# Side-chain swaps in a minibinder against a Methylophilaceae heme-binding protein

Target, a heme-binding protein from Methylophilaceae: MDMNPKHLFINLAFAAASVSFQAHAFETQPVLNLETAQKIAAGCQAKATKEGWKMSITIVDAGANPIYFQRMNGAYIASAELSKLKALNSAGMQLPTSALEEFSFGKDKKGGPAPGLANLPGFVTLGGGIPFSVGKEFLGAIGVSGGMPDQDAACAQAGIDAIQSLLNK

Starting binder: MEIVVVEAEMTLEEVMETFEELGRRYGLSAEEVFERFYSLLQSMLQSRGRYEVRLEGDRLYVYRRRR

Predicted starting complex, target first:
């Protein structure tokens, strides 16, 4: 019944080496689960509560599929849809939506190189969408709306910070 | 014949400074920032069925069919 530990380790090392030299027919990636999405949303909600903000919060996975949504009591009706669009925009480019804000309005808000972005359907050229990764692997994005863009982004970042130990693997 | 309406127009020159700055900020090359932006444009606009994204020379176009 009991295997010699040295033989067990040798067999495991051989199996790992064999996998390392094979061409891959598929890729593997970490997948955002619901529990982690809820922790992210709770981190944003805690920040918003402390500051007196009312936010809608959307979290999508690496495929931009929705995993979790909440609207805090008193958040503006439009914030629900805006939070979803910010999450989608951020996931789609794997950059914060403040990058779209900069393209539309410029770094100093004096006008950007692509002001027409604000006219395109499905684009929200305002901060509040932020992507997150585990190591180098894209995991998902959070979108927040209900305050000013900087407040929305601060809430989003607080959510990501709340799970930072899980993202540093 | 369908009428094509340009909703947004950008030259590579007009946006390159922004791509370079964003690249420095996020640890990406300007080309990588452009590719992410282009991918977003295609994914978001193609799902709506009335938009096309085209790179023609040094200009990026977003066309909308009116009818």
């Amino acid at each position: 019944m009991d295997m010699n530990p040295k033989h067990l380790f040798i067999n495991l090392a051989f199996a790992a080496a064999s996998v390392s030299f094979q061409a891959h027919a598929f890729e593997t990636q970490p997948v955002l689960n619901l529990e982690t999405a809820q922790k992210i949303a709770a981190g944003c909600q805690a920040k918003a509560t402390k500051e007196g903000w009312k936010m809608s919060i959307t979290i999508v996975d690496a495929g931009a599929n929705p995993i979790y949504f909440q609207r805090m009591n008193g958040a503006y009706i439009a914030s629900a849809e805006l939070s979803k669009l910010k999450a989608l925009n951020s996931a789609g480019m794997q950059l914060p939506t403040s990058a779209l804000e900069e393209f539309s309005f410029g770094k100093d808000k004096k006008g950007g190189p692509a002001p027409g972005l604000a006219n395109l359907p499905g684009f929200v050229t305002l901060g509040g969408g932020i992507p997150f990764s585990v190591g180098k692997e894209f995991l998902g994005a959070i979108g927040v709306s209900g305050g000013m863009p900087d407040q929305d982004a601060a809430c989003a970042q607080a959510g990501i910070d709340a799970i930072q130990s899980l993202l540093n693997k | 014949m369908e009428i094509v309406v340009v909703e947004a127009e950008m030259t590579l020159e007009e946006v390159m400074e922004t791509f370079e700055e964003l690249g420095r900020r996020y640890g990406l090359s300007a080309e990588e920032v452009f590719e992410r932006f282009y991918s977003l444009l295609q994914s978001m606009l193609q799902s709506r069925g009335r938009y096309e994204v085209r790179l023609e020379g040094d200009r990026l176009y977003v066309y909308r069919r009116r009818r």

The structures and binding effects described here, however plausible, were computed and not measured.

## Binder helix 1 and its surroundings

Trial 1 made the swaps A8T+T18N+L28Y in the starting binder, the initial lead. Binder A8 had rested on target G116, T18 lay against target E102 and F103, and L28 grazed target L95. The predicted effect on affinity was detrimental. The pose shifted, with T8 meeting target P113 and Y28 hydrogen-bonding to the target Q94 backbone. N18 held no lasting contact, so reduced coverage of target F103 may have contributed.

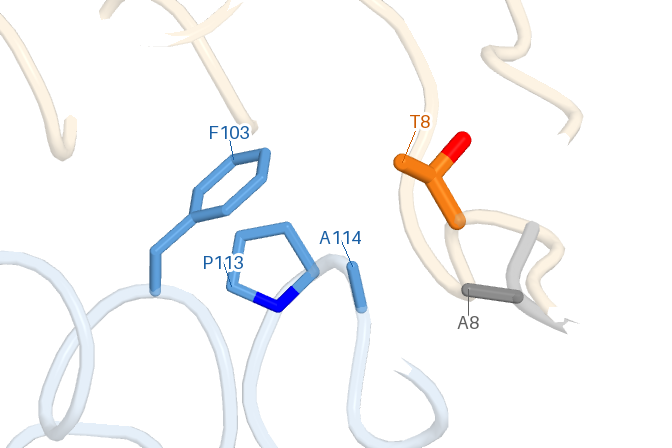
A8T near target F103, P113 and A114, with the old binder laid onto the new pose (old side chain gray, new one orange, target residues blue). Each close-up shows one of several predicted models, with close polar atoms joined by dashes; some don't hold up in repeat predictions, and the text doesn't count them.

Trial 2 tested L22Y+L28P+L40F. Binder L22 had covered target A99 and F103, L28 skimmed target L95, and L40 nestled among target N89, G92, M93, L100 and F123. The swaps yielded a looser binder in the prediction. Y22 turned toward target Q94–P96, P28 made no steady contact, and F40 missed target L100. Binder R25 also lost its salt bridge to target E102. The aromatic rings may have fitted these sites less well than leucine.

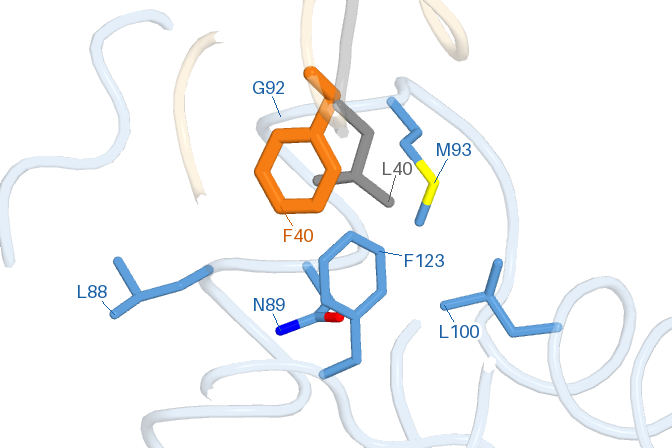
L40F among target L88, N89, G92, M93, L100 and F123.

Trial 3 introduced V15I+T18Y+L41M, where binder V15 had touched target P113, T18 target E102 and F103, and L41 target F123. The variant was predicted to bind about as well as the current lead and was not kept. Y18 added target P113 and a hydrogen bond to the target F103 backbone, I15 only brushed F103, and M41 stayed on F123. Gains and losses may have cancelled.

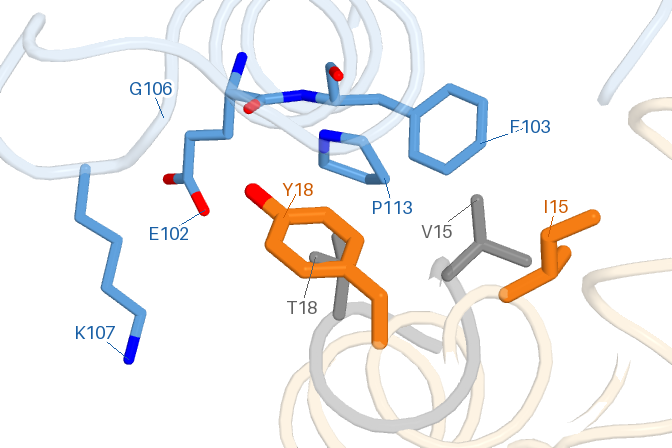
T18Y and V15I beside target E102, F103, G106, K107 and P113.

## The hydrophobic patch around target F103 and F123

Trial 4 combined E7D+F37K+L40A. Binder E7 had lain on target L120, F37 on target L100, F103 and L117, and L40 in its pocket by target M93 and F123. With these swaps, the target was predicted to find the binder a far looser partner. The complex could not be modelled reliably. Placing a charge against a nonpolar surface while shrinking the neighboring leucine probably undermined the center of the interface.

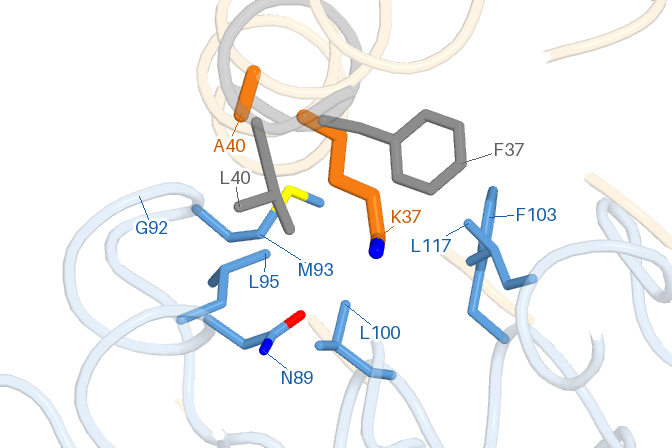
L40A and F37K with target N89, G92, M93, L95, L100, F103 and L117.

Trial 5 applied M10K+E21K+F37L. Binder M10 had contacted target A114, and F37 target L100, F103 and L117. Binder E21 paired with target K107 but sat near the like-charged target E102. Benchmarked against the current lead, the variant ranked lower for predicted binding. K10 moved to target G112 and P113, K21 formed a salt bridge with E102, and L37 touched only F103. Binder A8 also left target G116, so disturbed packing along strand 1 was one possible cause.

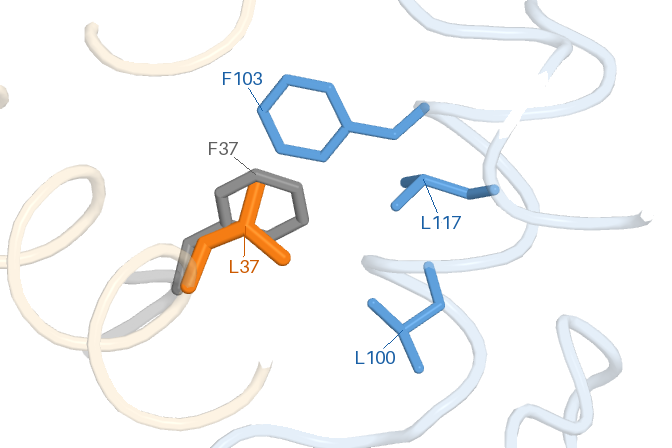
F37L facing target L100, F103 and L117.

Trial 6 made the swaps L22A+L41V, at binder leucines that had rested on target A99 and F103 and on target F123, respectively. The expected effect on affinity was unfavorable. A22 kept F103 but lost A99, V41 still met F123, and binder A8 came away from target G116. The shorter side chains probably buried less nonpolar surface.

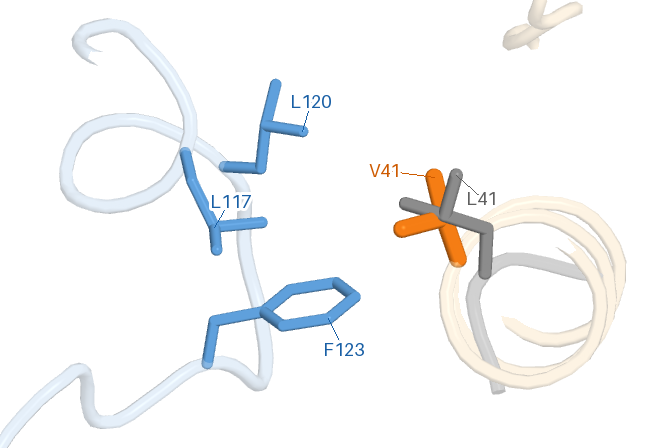
L41V near target L117, L120 and F123.

## Polar contacts around target Q94, E102 and K107

Trial 7 tested E14D+E21R. Binder E14 had only grazed target P113, while E21 lay between the opposite charges of target E102 and K107. The pair yielded a tighter binder in the prediction and became the current lead. D14 remained peripheral, whereas R21 formed a salt bridge with E102 and lay against K107. Replacing repulsion from E102 with attraction was the likely benefit, although neither swap was tested alone.

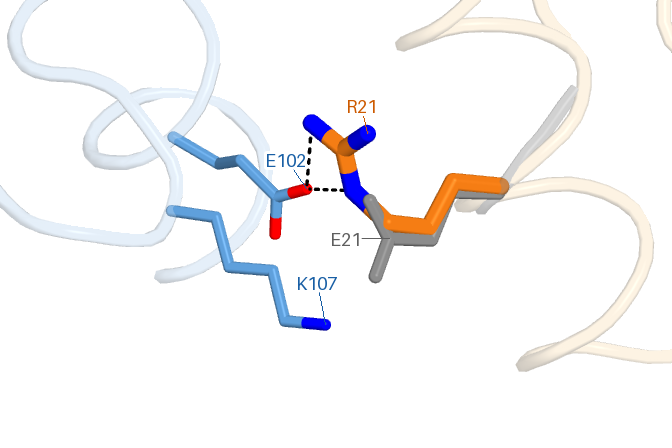
E21R beside target E102 and K107, with the old binder laid onto the new pose.

Trial 8 introduced Y26F+R36Q+Q42E. Binder Y26 had covered target L95 and P96. R36 lay along target M93 and L95 and hydrogen-bonded to the target Q94 backbone, while Q42 had no lasting contact. The variant was predicted to be a much worse binder than the current lead. F26 preserved its packing and E42 stayed clear of the target, but Q36 retained only M93. Losing arginine's reach and backbone hydrogen bond was the most apparent explanation.

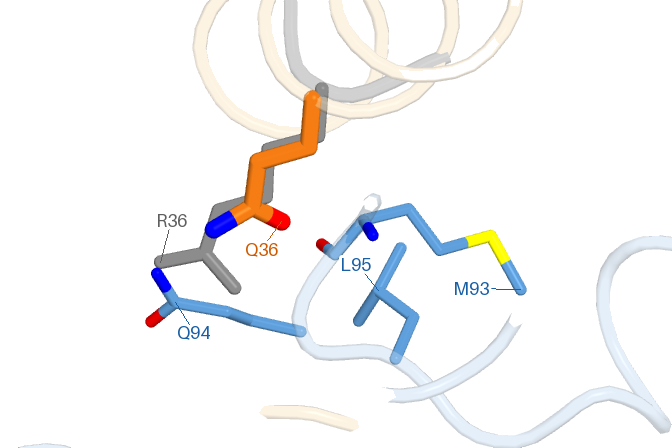
R36Q next to target M93, Q94 and L95.

Trial 9 combined R21K+L55E. Binder R21 had engaged target E102 and K107, and L55, on strand 2, had no steady target contact. The modelled result was a looser partner for the target. K21 scarcely reached E102, and E55 remained off the interface. Since lysine had formed the salt bridge in trial 5, it seemed a less dependable partner for E102 than arginine. A charge at binder position 55 might also have disturbed the fold.

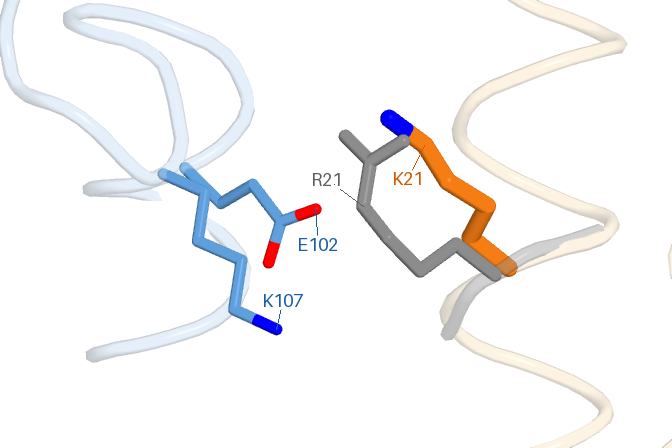
R21K beside target E102 and K107.

## Helix 2 and the target surface from F103 to F123

Trial 10 applied L40I+R48H. Binder L40 had filled the pocket lined by target N89, G92, M93, L100 and F123, and R48 had leaned on target P121. Against the current lead, the variant placed lower for predicted binding. H48 kept P121, but I40 lost G92 and L100, and binder F37, M44 and L45 each shed a contact. Isoleucine branches closer to the backbone than leucine, which may have unsettled the seating of helix 2.

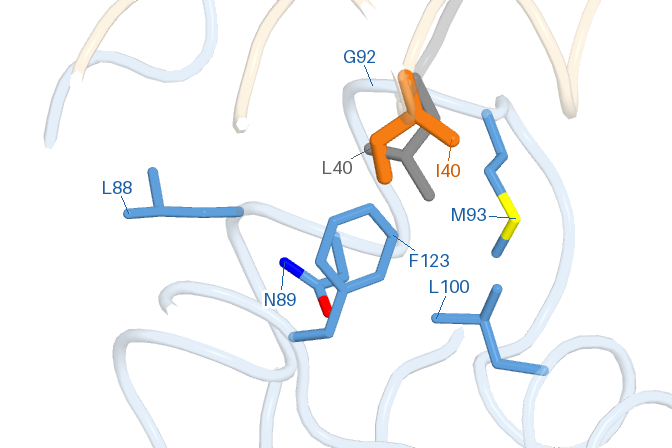
L40I among target L88, N89, G92, M93, L100 and F123.

Trial 11 made the swaps V15L+F37L. Binder V15 had touched target P113, and F37 target L100, F103 and L117. The predicted effect on affinity was beneficial, and both swaps entered the current lead. L15 reached F103 while keeping P113, and L37 contacted only F103. The two leucines may have shared the F103 ring well. Because F37L had also appeared in the unsuccessful trial 5, its value could not be separated from the accompanying swaps.

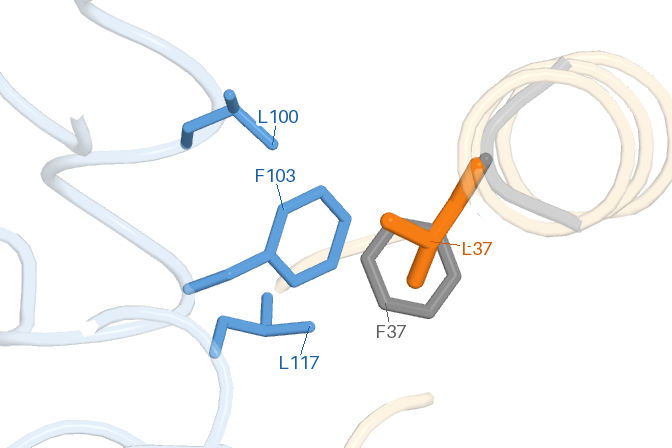
F37L facing target L100, F103 and L117.

Trial 12 tested A8L+M44R+R48Y. Binder A8 had sat on target G116, M44 on target L88, G122 and F123, and R48 on target P121. These swaps gave a binder predicted to hold the target more tightly, and it became the current lead. L8 extended to target L117, while R44 kept L88 and F123. Y48 lay over P121 and G122 and hydrogen-bonded to the G122 backbone. The added packing and hydrogen bond plausibly helped, though no swap was isolated.

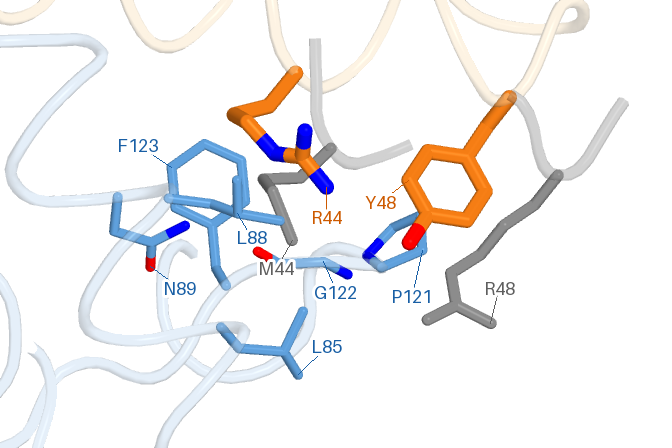
M44R and R48Y with target L85, L88, N89, P121, G122 and F123.

## The facing surfaces of helices 1 and 2

Trial 13 introduced M16Q+R21Q+L55F. Binder M16 and L55 had no stable target contacts, whereas R21 paired with target E102 and lay on K107. The variant was computed to be a worse binder than the current lead. Q16 and F55 stayed off the interface, and the neutral Q21 only brushed E102 and K107. As in trial 9, loss of the salt bridge was a likely cause.

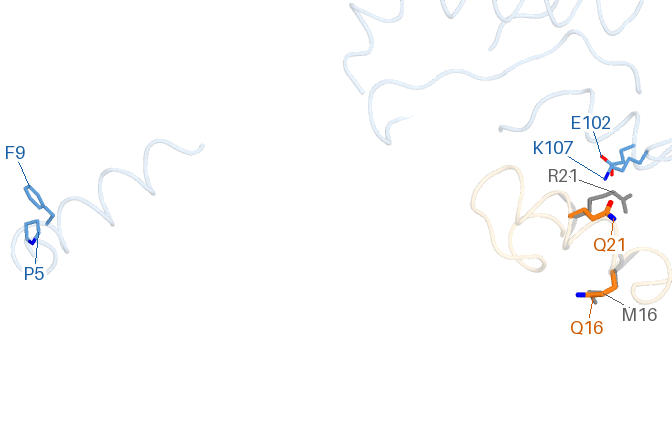
R21Q and M16Q with target P5, F9, E102 and K107.

Trial 14 combined R21Y+A30V+L40Q. Binder R21 had engaged target E102 and K107, A30 had no steady contact, and L40 occupied its largely nonpolar pocket. The target was predicted to find this variant a far looser partner. Y21 rested on E102 without a charge to pair, binder R25 lost its own salt bridge there, and V30 remained uninvolved. Q40 hydrogen-bonded to target N89 but lost target L100. That bond probably could not offset the lost charge pairs and the burial of a polar amide.

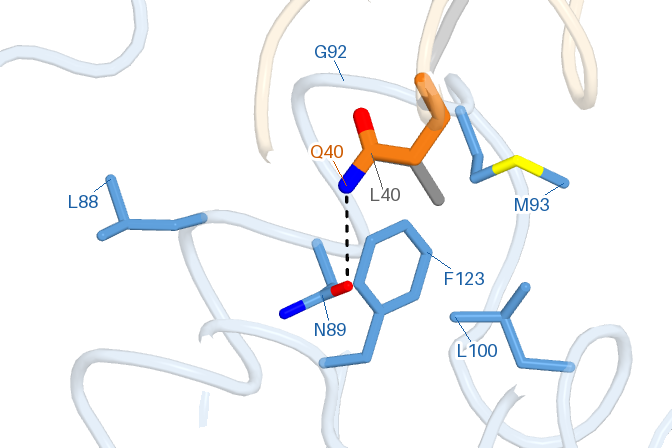
L40Q among target L88, N89, G92, M93, L100 and F123.

Trial 15 applied F19L+Y26H+R50N. Binder F19 had contacted target F103, Y26 covered target L95 and P96, and the loop residue R50 had no lasting contact. Benchmarked against the current lead, the variant ranked higher for predicted binding and replaced it. L19 and H26 kept the same partners, N50 stayed clear, and binder T18 picked up target E102. These small contact changes did not explain the gain.

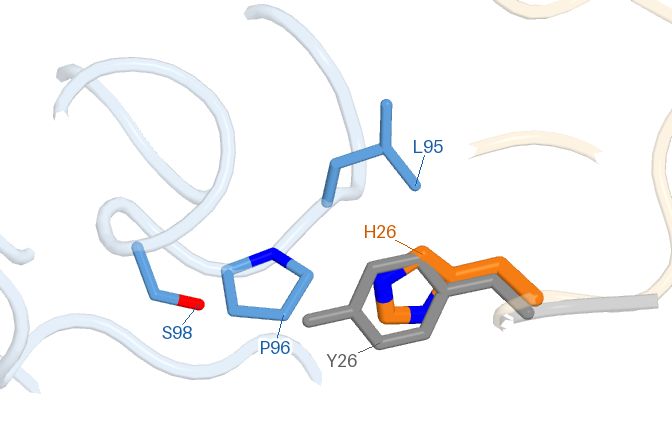
Y26H beside target L95, P96 and S98.

Trial 16 made the swaps E31D+L37S+L41F. Binder E31 had no steady contact, L37 lay on target F103, and L41 on target F123. The computed effect on affinity was detrimental. D31 stayed off the interface, and the small, polar S37 only skimmed target M93, L95 and F103. F41 added target L117, but binder L8 lost that contact and R44 left target L88. Serine probably left F103 poorly covered, and the new ring may have displaced its neighbors.

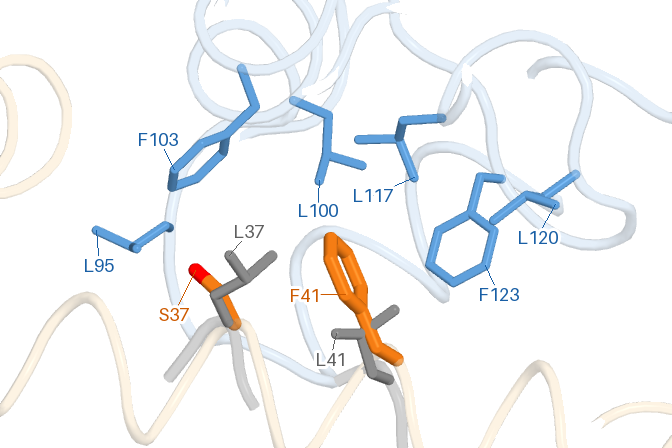
L41F and L37S with target L95, L100, F103, L117, L120 and F123.

## The final binder and the target's preferences

The best design was the lead from trial 15, carrying A8L+E14D+V15L+F19L+E21R+Y26H+F37L+M44R+R48Y+R50N. It was predicted to bind far better than the starting binder, through a confidently modelled interface.

Final binder: MEIVVVELEMTLEDLMETLERLGRRHGLSAEEVFERLYSLLQSRLQSYGNYEVRLEGDRLYVYRRRR

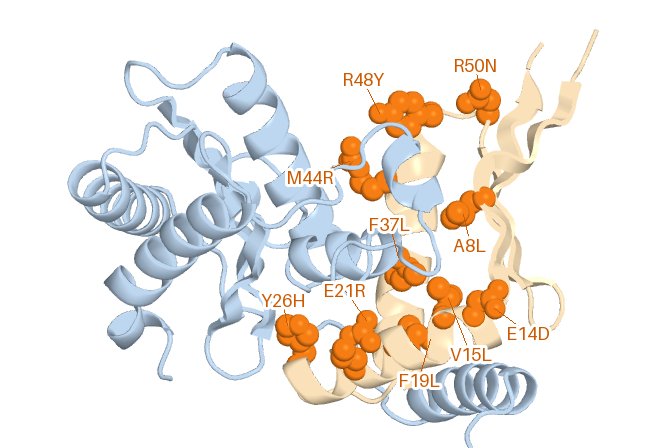
The whole final complex, with the target pale blue, the binder pale orange and side chains that differ from the start as orange spheres.

Every trial changed several residues, so single-position preferences remained inferences. The predictions favored a hydrophobic center, with leucines at binder positions 15, 19, 22 and 37 around target F103, and at 40, 41 and 45 on target F123. Binder L40 appeared especially demanding: every variant carrying phenylalanine, alanine, isoleucine or glutamine there ranked lower.

Around this center, the predictions favored arginines at binder positions 21 and 25 to pair with target E102, and at 36 to reach the target Q94 backbone. The best design also placed binder L8 on target G116 and L117, H26 on target L95 and P96, R44 on target L88 and F123, and Y48 on target P121 and the G122 backbone. The predictions disfavored shrinking binder L22 and L41 together, putting polar or charged side chains at 37 or 40, and giving up the arginines at 21 or 36.